The binder studied here, a 125-residue nanobody, covers a largely helical surface of a NifU family protein from Ureaplasma, where nonpolar and aromatic side chains lie among charged ones. All structures are computed, and each verdict on a variant rests on a prediction about its interface, with no affinity measured.

Target sequence: MPNKYTPDMHEQDLKKIQSVLNDLRIYVQADGGDFIFDRYENQIVYIQLSGACVGCFLTNVTYEENLKKILMQEVPNIKDVVLTQPNNANPLNPLPFKI

Starting binder sequence: QVQLVESGGGLVQTGGSLRLSCAASGRTSKIFAMGWFRQAPGKEREFVSSISGIGSRTFYANSVKGRFTISRDNAKNTVYLQMNSLKAEDTAVYYCAAAEEYTLEYTSESDFDYWGQGTQVTVSS

Computed backbone of the complex, before any changes:
């Protein structure tokens, strides 16, 4: 069973995810948006978009693509990044953001 | 448009120190990294050092490791290059550069989108 994902690896990755998201927050806020880290489960990062300008998030393809790309490059063990909106998000069935 | 303004260049003796500053202005919200390149007379411009806003990453050319230190103001938009133990070979025009695109490493000219006018550093014996 090569490449087993251990609890220690999960904890290290969680810390790195949170640090990278802190760094990214400045860029997201400069575009008029914000986000909340929800959880990291089964190597999937869940992030809720927040703030008064929900429509701005839906029209900002470049920022969404960069957020996911940057996270997965900084933390290679991440399998996916799921972005949800508070208004339309179902925690079990997150909505994709249209850009 | 991003404008970059270098300062802190000058004349210094071998073994001395200088601190370069680069202030960015304009649309700085998409700057992912800032750095320094240098060009000596008759030579191609070469990478010196850079710092990314993501992942707390810094990069150095082998020729300056241990002697130069790059840092960034936490308020962002300003980067510093502390140059210690200066040698005659460090004589060059030093250019500040800024990158608008994310990458894991910022060590090539092609990684950077904006350039300053340059500041002269001259190291005399």
């Amino acid at each position: 069973m090569p490449n087993k994902y251990t609890p220690d690896m999960h904890e290290q990755d969680l810390k790195k995810i949170q640090s990278v998201l802190n760094d990214l927050r400045i860029y997201v806020q400069a575009d008029g948006g914000d986000f909340i880290f929800d959880r990291y489960e089964n190597q999937i990062v869940y992030i809720q978009l927040s703030g008064a300008c929900v429509g701005c998030f839906l029209t900002n393809v470049t920022y969404e693509e960069n957020l996911k790309k940057i996270l997965m490059q900084e933390v290679p063990n991440i399998k996916d990044v799921v972005l949800t909106q508070p208004n339309n998000a179902n925690p079990l069935n997150p909505l994709p953001f249209k850009i | 448009q991003v404008q970059l303004v270098e300062s802190g260049g000058g004349l210094v003796q071998t073994g001395g120190s200088l601190r370069l500053s680069c202030a960015a202005s304009g649309r700085t919200s998409k700057i992912f990294a800032m750095g320094w390149f240098r060009q000596a007379p008759g030579k191609e411009r070469e990478f010196v050092s850079s710092i990314s806003g993501i992942g707390s990453r810094t990069f150095y050319a082998n020729s300056v490791k241990g002697r130069f230190t790059i840092s960034r103001d936490n308020a962002k938009n300003t980067v510093y290059l502390q140059m210690n133990s200066l040698k005659a070979e460090d004589t060059a025009v030093y250019y500040c550069a800024a990158a608008e695109e994310y990458t894991l490493e910022y060590t090539s000219e092609s990684d950077f989108d904006y350039w300053g006018q340059g500041t002269q550093v001259t190291v005399s014996s």

Residues are numbered sequentially along each chain, without an antibody numbering scheme. In the starting model, the binder's CDR1 loop meets target Tyr27 and Ile70. CDR2 reaches Lys16, Asp23, Leu24, Tyr27 and Glu74, while CDR3 rests on Ile70, Gln73 and Glu74. One framework residue, Lys76, touches target Ile26. Every substitution is made in the binder, on the running best, which is initially the starting design.

## Variant 1: Gly55Leu

With Gly55Leu in CDR2, binding is predicted to improve. Glycine offers only a backbone hydrogen bond to target Asp23. Leucine keeps that bond and also lies against target Lys16, Ser19 and Val20, while the binder's neighbouring Ile54 trades contact with target Tyr27 for Val20. The gain plausibly comes from burying more of this helix face, including the nonpolar Val20. Leu55 is carried forward.

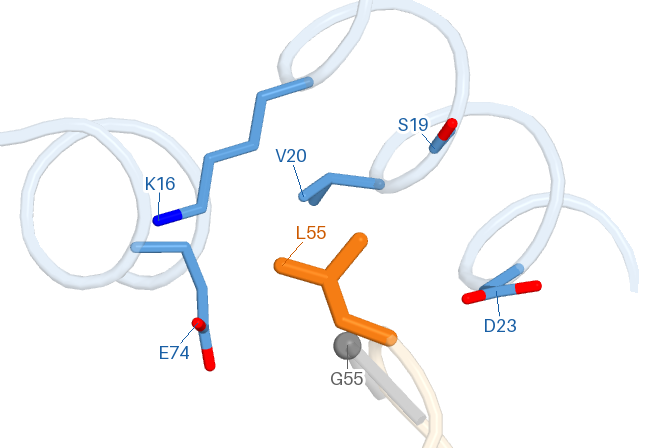
Gly55Leu near target Lys16, Ser19, Val20 and Asp23, with the old side chain gray, the new one orange and target residues blue. These views use one predicted model apiece and draw its polar contacts as dashes; only those that persist from model to model count as bonds in the text.

## Variant 2: Ile31Tyr

Carrying Ile31Tyr in CDR1, the binder is predicted to be severely impaired relative to the running best. Ile31 hydrogen-bonds to target Tyr27 through its backbone, whereas the variant cannot be placed on the target with confidence. Tyrosine could in principle make the same backbone bond, so the contacts leave the loss unexplained. Ile31 stays.

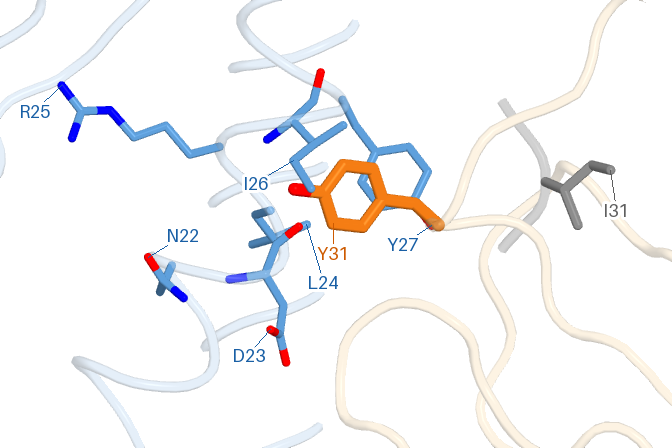
Ile31Tyr laid onto the earlier pose, beside target residues Asn22 to Tyr27.

## Variant 3: Lys30Gly

Versus the running best, the Lys30Gly variant is expected to bind about equally well. Lys30, in CDR1, forms a salt bridge with target Asp31; glycine gives this up and only grazes target Tyr27. The ion pair apparently contributes little, as is common where water competes for the charges. The substitution is not kept.

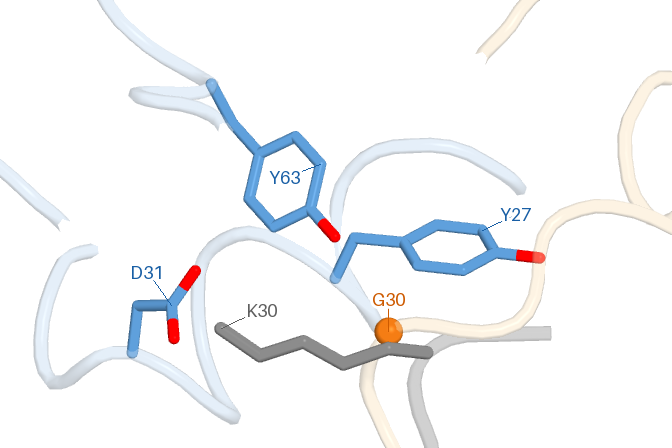
Lys30Gly with target Tyr27, Asp31 and Tyr63.

## Variant 4: Arg57Asn and Tyr102Leu

Arg57Asn in CDR2, together with Tyr102Leu in CDR3, sharply weakens predicted binding. In the running best, Arg57 pairs with target Glu74 but also sits near the like charge of target Lys16. Tyr102 rests on target Ile70 and hydrogen-bonds to Glu74. The variant has no reliable pose. Removing two polar partners of Glu74 at once may be the cause, though neither change is isolated, and both are dropped.

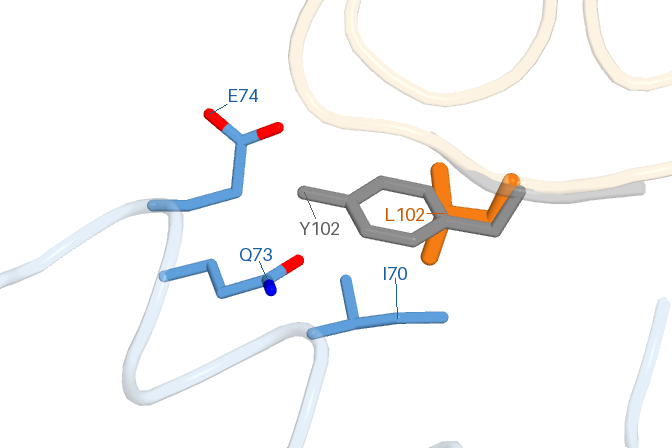
Tyr102Leu laid onto the earlier pose, with target Ile70, Gln73 and Glu74.

## Variant 5: Leu55Arg and Tyr102Trp

Leu55Arg and Tyr102Trp render the binder far less potent in the prediction, and no dependable complex emerges. Arginine would bring a positive charge to where Leu55 covers target Lys16, Ser19 and Val20. Tryptophan is bulkier than Tyr102 and lacks its hydroxyl, the likely donor to target Glu74. Either could be responsible, and the pair is discarded.

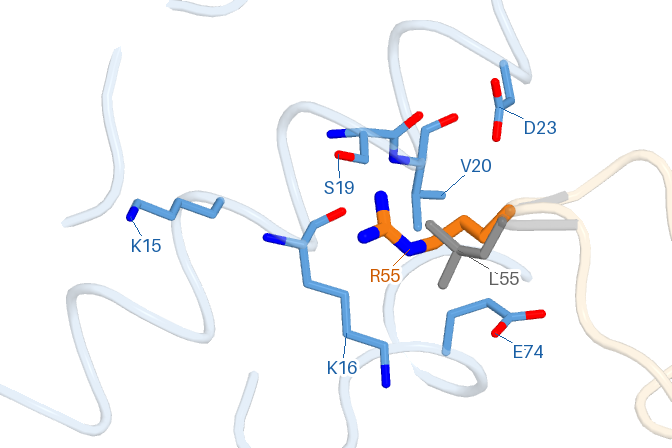
Leu55Arg laid onto the earlier pose, with target Lys16, Ser19, Val20 and Asp23 among the residues drawn.

## Variant 6: Ile31Phe

The computed effect of Ile31Phe is to leave affinity essentially unchanged. Phenylalanine preserves the backbone hydrogen bond to target Tyr27 and adds no contact. An aromatic ring is therefore tolerated here, which suggests that the trouble with tyrosine involves its hydroxyl, although the contacts do not show how. Ile31 is retained.

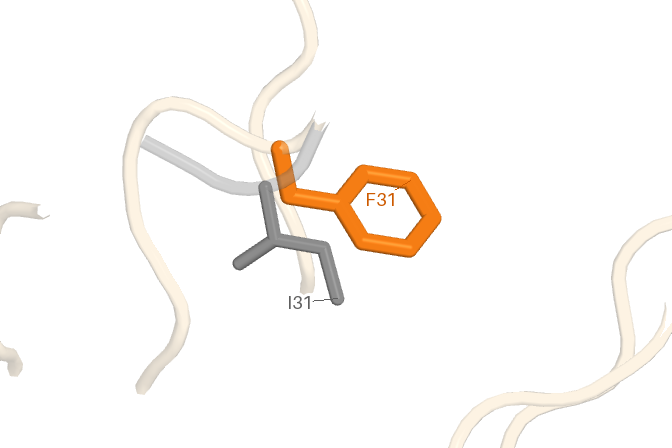
Ile31Phe, with no target residue close enough to be drawn.

## Variant 7: Phe32Pro

If Phe32Pro is introduced into CDR1, binding is predicted to be badly compromised. Phe32 spans target Tyr27 and Ile70, a hydrophobic pairing that suits its ring, while the proline variant yields no trustworthy pose. Proline has a much shorter reach and constrains the backbone, so it may both vacate this patch and distort the loop. Phe32 stays.

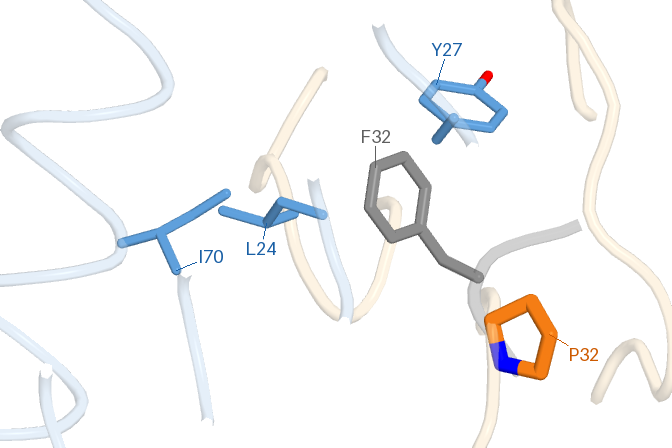
Phe32Pro with target Leu24, Tyr27 and Ile70.

## Variant 8: Ser29Met and Phe32Lys

With Ser29Met and Phe32Lys, both in CDR1, the binder is modelled as far weaker than the running best. Ser29 only brushes target Tyr27, whereas Phe32 lies against both Tyr27 and Ile70. The variant's placement is uncertain. A charged lysine on that hydrophobic patch is the more obvious suspect, but methionine is not tested separately. Neither is adopted.

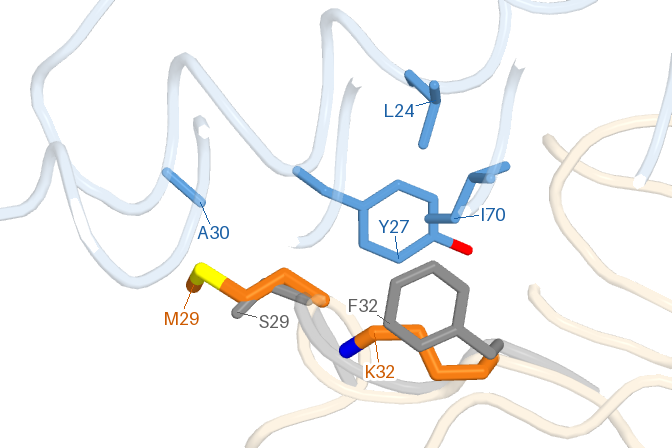
Ser29Met and Phe32Lys laid onto the earlier pose, with target Leu24, Tyr27, Ala30 and Ile70.

## Variant 9: Lys30Tyr

Against the running best, the Lys30Tyr variant is predicted to be a comparable binder. A hydrogen bond to target Asp31 replaces the salt bridge. Since lysine, glycine and tyrosine all fare alike, position 30 seems to bear little of the interface. The running best keeps its lysine.

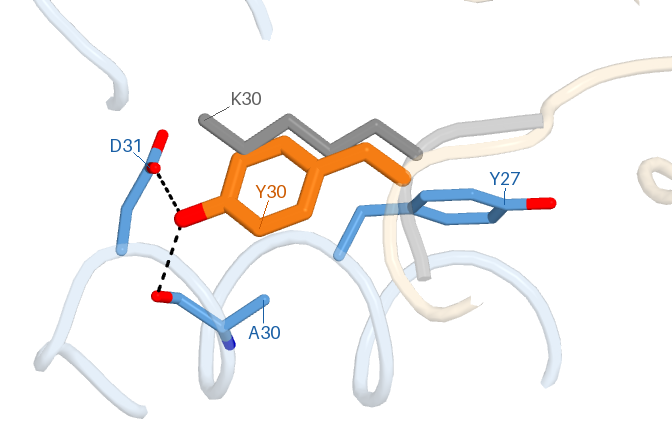
Lys30Tyr with target Tyr27, Ala30 and Asp31.

## Variant 10: Tyr102Trp and Leu104Tyr

Tyr102Trp with Leu104Tyr, both in CDR3, greatly weakens computed binding. Before the change, Tyr102 engages target Ile70 and Glu74, and Leu104 leans on target Gln73; afterwards no convincing pose is found. Two enlarged side chains may crowd this helix. Trp102 has now appeared in two heavy predicted losses, but never alone, so its role remains uncertain. Both substitutions are set aside.

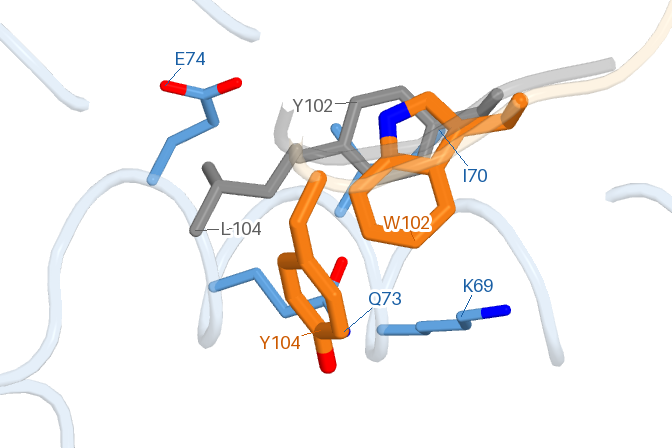
Tyr102Trp and Leu104Tyr laid onto the earlier pose, with target Lys69, Ile70, Gln73 and Glu74.

## Variant 11: Ser29Arg

Ser29Arg makes the binder neither more nor less potent, by prediction. Serine's glancing contact with target Tyr27 gives way to arginine resting on target Ala30. The new contact is with a small side chain and involves no charge pairing, which may be why it brings no clear benefit. Ser29 remains.

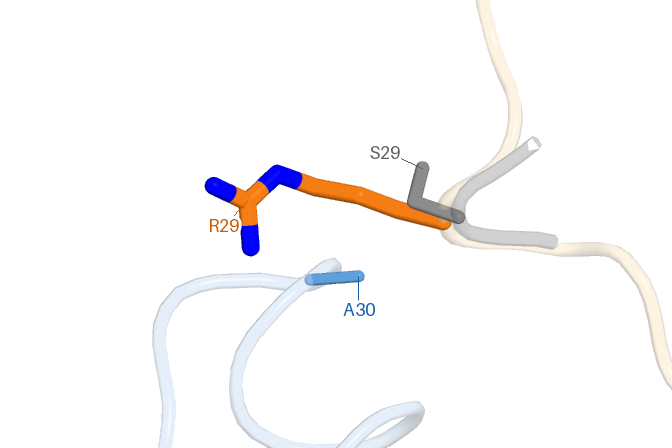
Ser29Arg beside target Ala30.

## Variant 12: Phe32Ile

The predicted result of Phe32Ile is an affinity close to that of the running best. Isoleucine still lies against target Tyr27 but no longer reaches Ile70. Position 32 thus appears not to require an aromatic ring, and hydrophobic contact with Tyr27 may be the more important part of its role. Phe32 is kept.

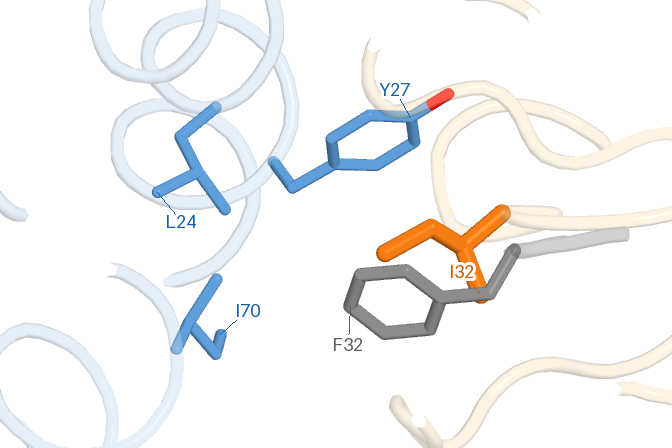
Phe32Ile with target Leu24, Tyr27 and Ile70.

## Variant 13: Phe32Leu and Leu104Gly

If Phe32Leu and Leu104Gly are combined, binding is expected to suffer greatly. The original residues touch target Tyr27 and Ile70, and target Gln73, respectively, and the variant has no well-defined pose. The tolerance of isoleucine at position 32 casts suspicion on Gly104, which removes a side chain and may loosen CDR3. Leucine differs from isoleucine in shape, however, so the cause is unresolved. Neither change is retained.

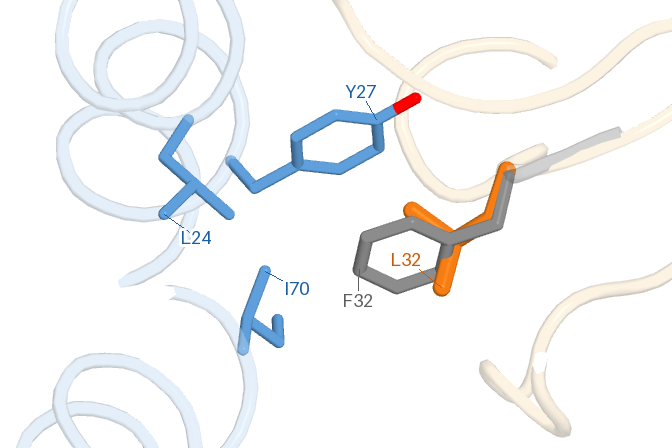
Phe32Leu laid onto the earlier pose, with target Leu24, Tyr27 and Ile70.

## Variant 14: Leu55Gly and Leu104Arg

Carrying Leu55Gly and Leu104Arg, the binder falls far below the running best in predicted binding, and cannot be positioned reliably. Restoring glycine removes the side chain that covers target Lys16, Ser19 and Val20, undoing the earlier gain. The starting design nonetheless has a modelled interface with Gly55, so the long, charged arginine beside target Gln73 probably adds to the damage. Both leucines stay.

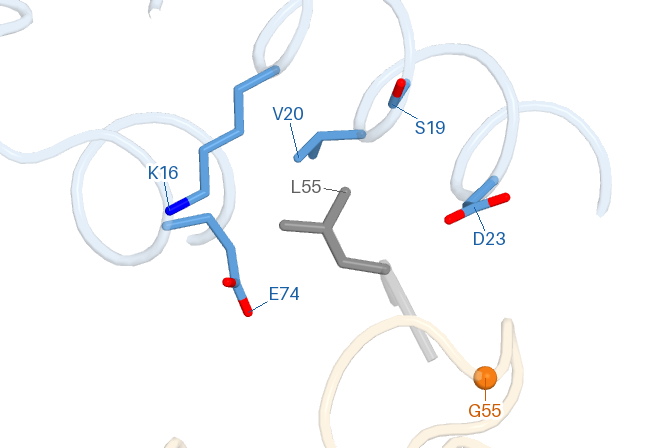
Leu55Gly laid onto the earlier pose, with target Lys16, Ser19, Val20, Asp23 and Glu74.

## Variant 15: Arg57Thr and Leu104Ile

Versus the running best, the variant with Arg57Thr and Leu104Ile is predicted to be the stronger binder. Thr57 makes no persistent contact with the target, so the salt bridge to Glu74 disappears along with the unfavourable approach to Lys16. Ile104 keeps leucine's contact with target Gln73 and extends it to Glu74. Relief of repulsion, a better fit in CDR3, or both could explain the gain. The two substitutions are carried forward together.

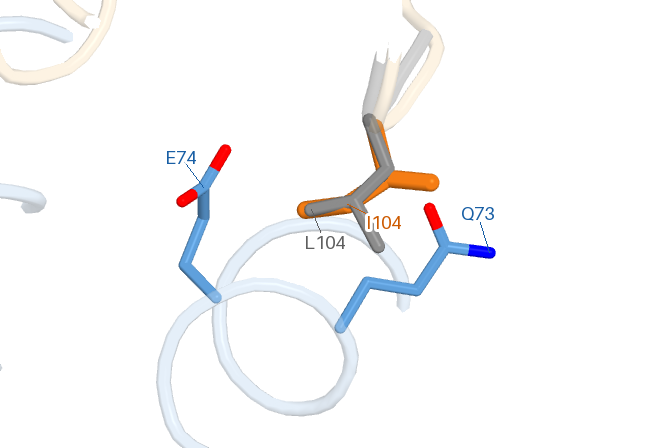
Leu104Ile with target Gln73 and Glu74.

## Variant 16: Gly53Asn

Gly53Asn, in CDR2, strengthens predicted binding. Glycine makes only marginal contact with target Asp23 and Tyr27, whereas asparagine forms a hydrogen bond to Tyr27. A compact polar side chain seems well suited to this gap, giving a further hold on a target residue that CDR1 already engages. Asn53 joins the running best.

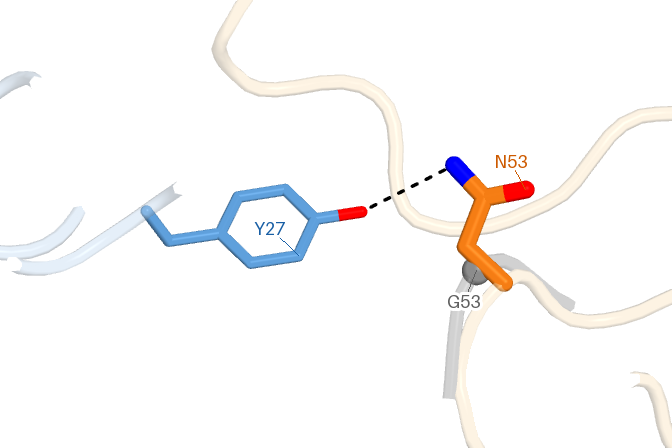
Gly53Asn beside target Tyr27.

## Variant 17: Phe32Val and Ile54Asn

Phe32Val and Ile54Asn render the binder much less potent in the model, with no credible pose. In the running best, Phe32 contacts target Tyr27, Leu58 and Ile70, and Ile54 sits against target Val20, Asp23, Leu24 and Glu74. Shortening the first and making the second polar probably strips hydrophobic cover from the middle of the site, although their shares cannot be separated. Both are rejected.

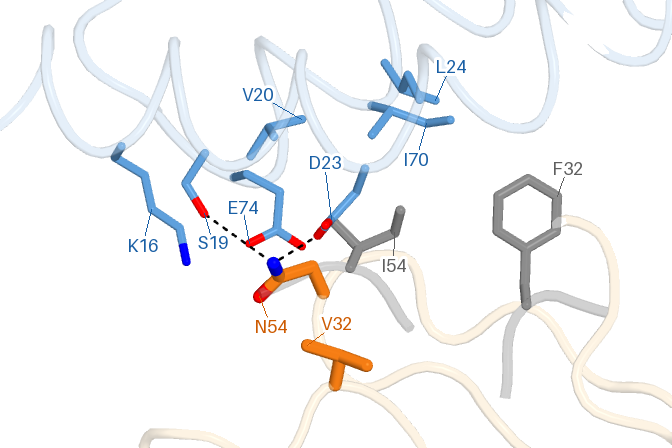
Phe32Val and Ile54Asn laid onto the earlier pose, with target Val20, Asp23, Leu24, Ile70 and Glu74 among the residues drawn.

## The resulting design

The best design overall is variant 16, which carries Gly53Asn, Gly55Leu, Arg57Thr and Leu104Ile. Its interface is modelled with confidence, and its predicted binding is far better than that of the starting design.

Final binder sequence: QVQLVESGGGLVQTGGSLRLSCAASGRTSKIFAMGWFRQAPGKEREFVSSISNILSTTFYANSVKGRFTISRDNAKNTVYLQMNSLKAEDTAVYYCAAAEEYTIEYTSESDFDYWGQGTQVTVSS

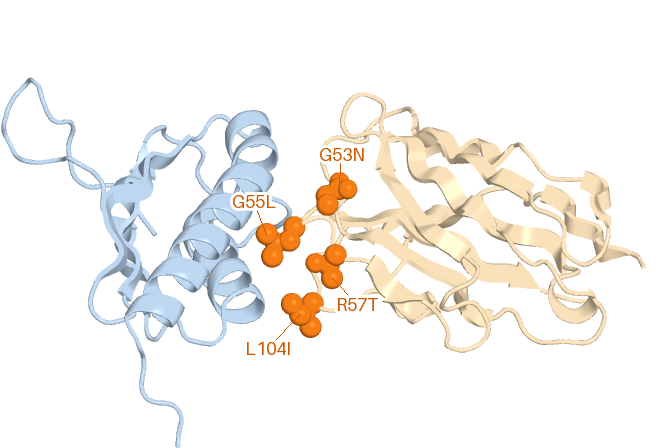
The whole final complex, with the target pale blue, the binder pale orange and the side chains that differ from the start as orange spheres.

## What the target asks of a binder

The predictions favour nonpolar packing supported by a few hydrogen bonds. In CDR2, Ile54 covers target Val20 and Leu24, Leu55 extends that cover to Lys16 and Ser19 while its backbone bonds to Asp23, and a small polar Asn53 bonds to Tyr27. In CDR1, position 32 suits phenylalanine or isoleucine against target Tyr27, and position 31 supplies a backbone bond to the same residue. In CDR3, Tyr102 contacts target Ile70, Gln73 and Glu74 and hydrogen-bonds to Glu74, against which Ile104 also rests. A neutral threonine at 57 is favoured in combination with that isoleucine. Salt bridges from positions 30 and 57 appear dispensable, and the changes tried at 29 and 30 make little difference alone.

The predictions most clearly disfavour proline at 32 and tyrosine at 31. On the weaker evidence of paired substitutions, they also argue against charged or polar side chains at 32, 54 and 55, against replacing Tyr102, and against glycine, arginine or tyrosine at 104.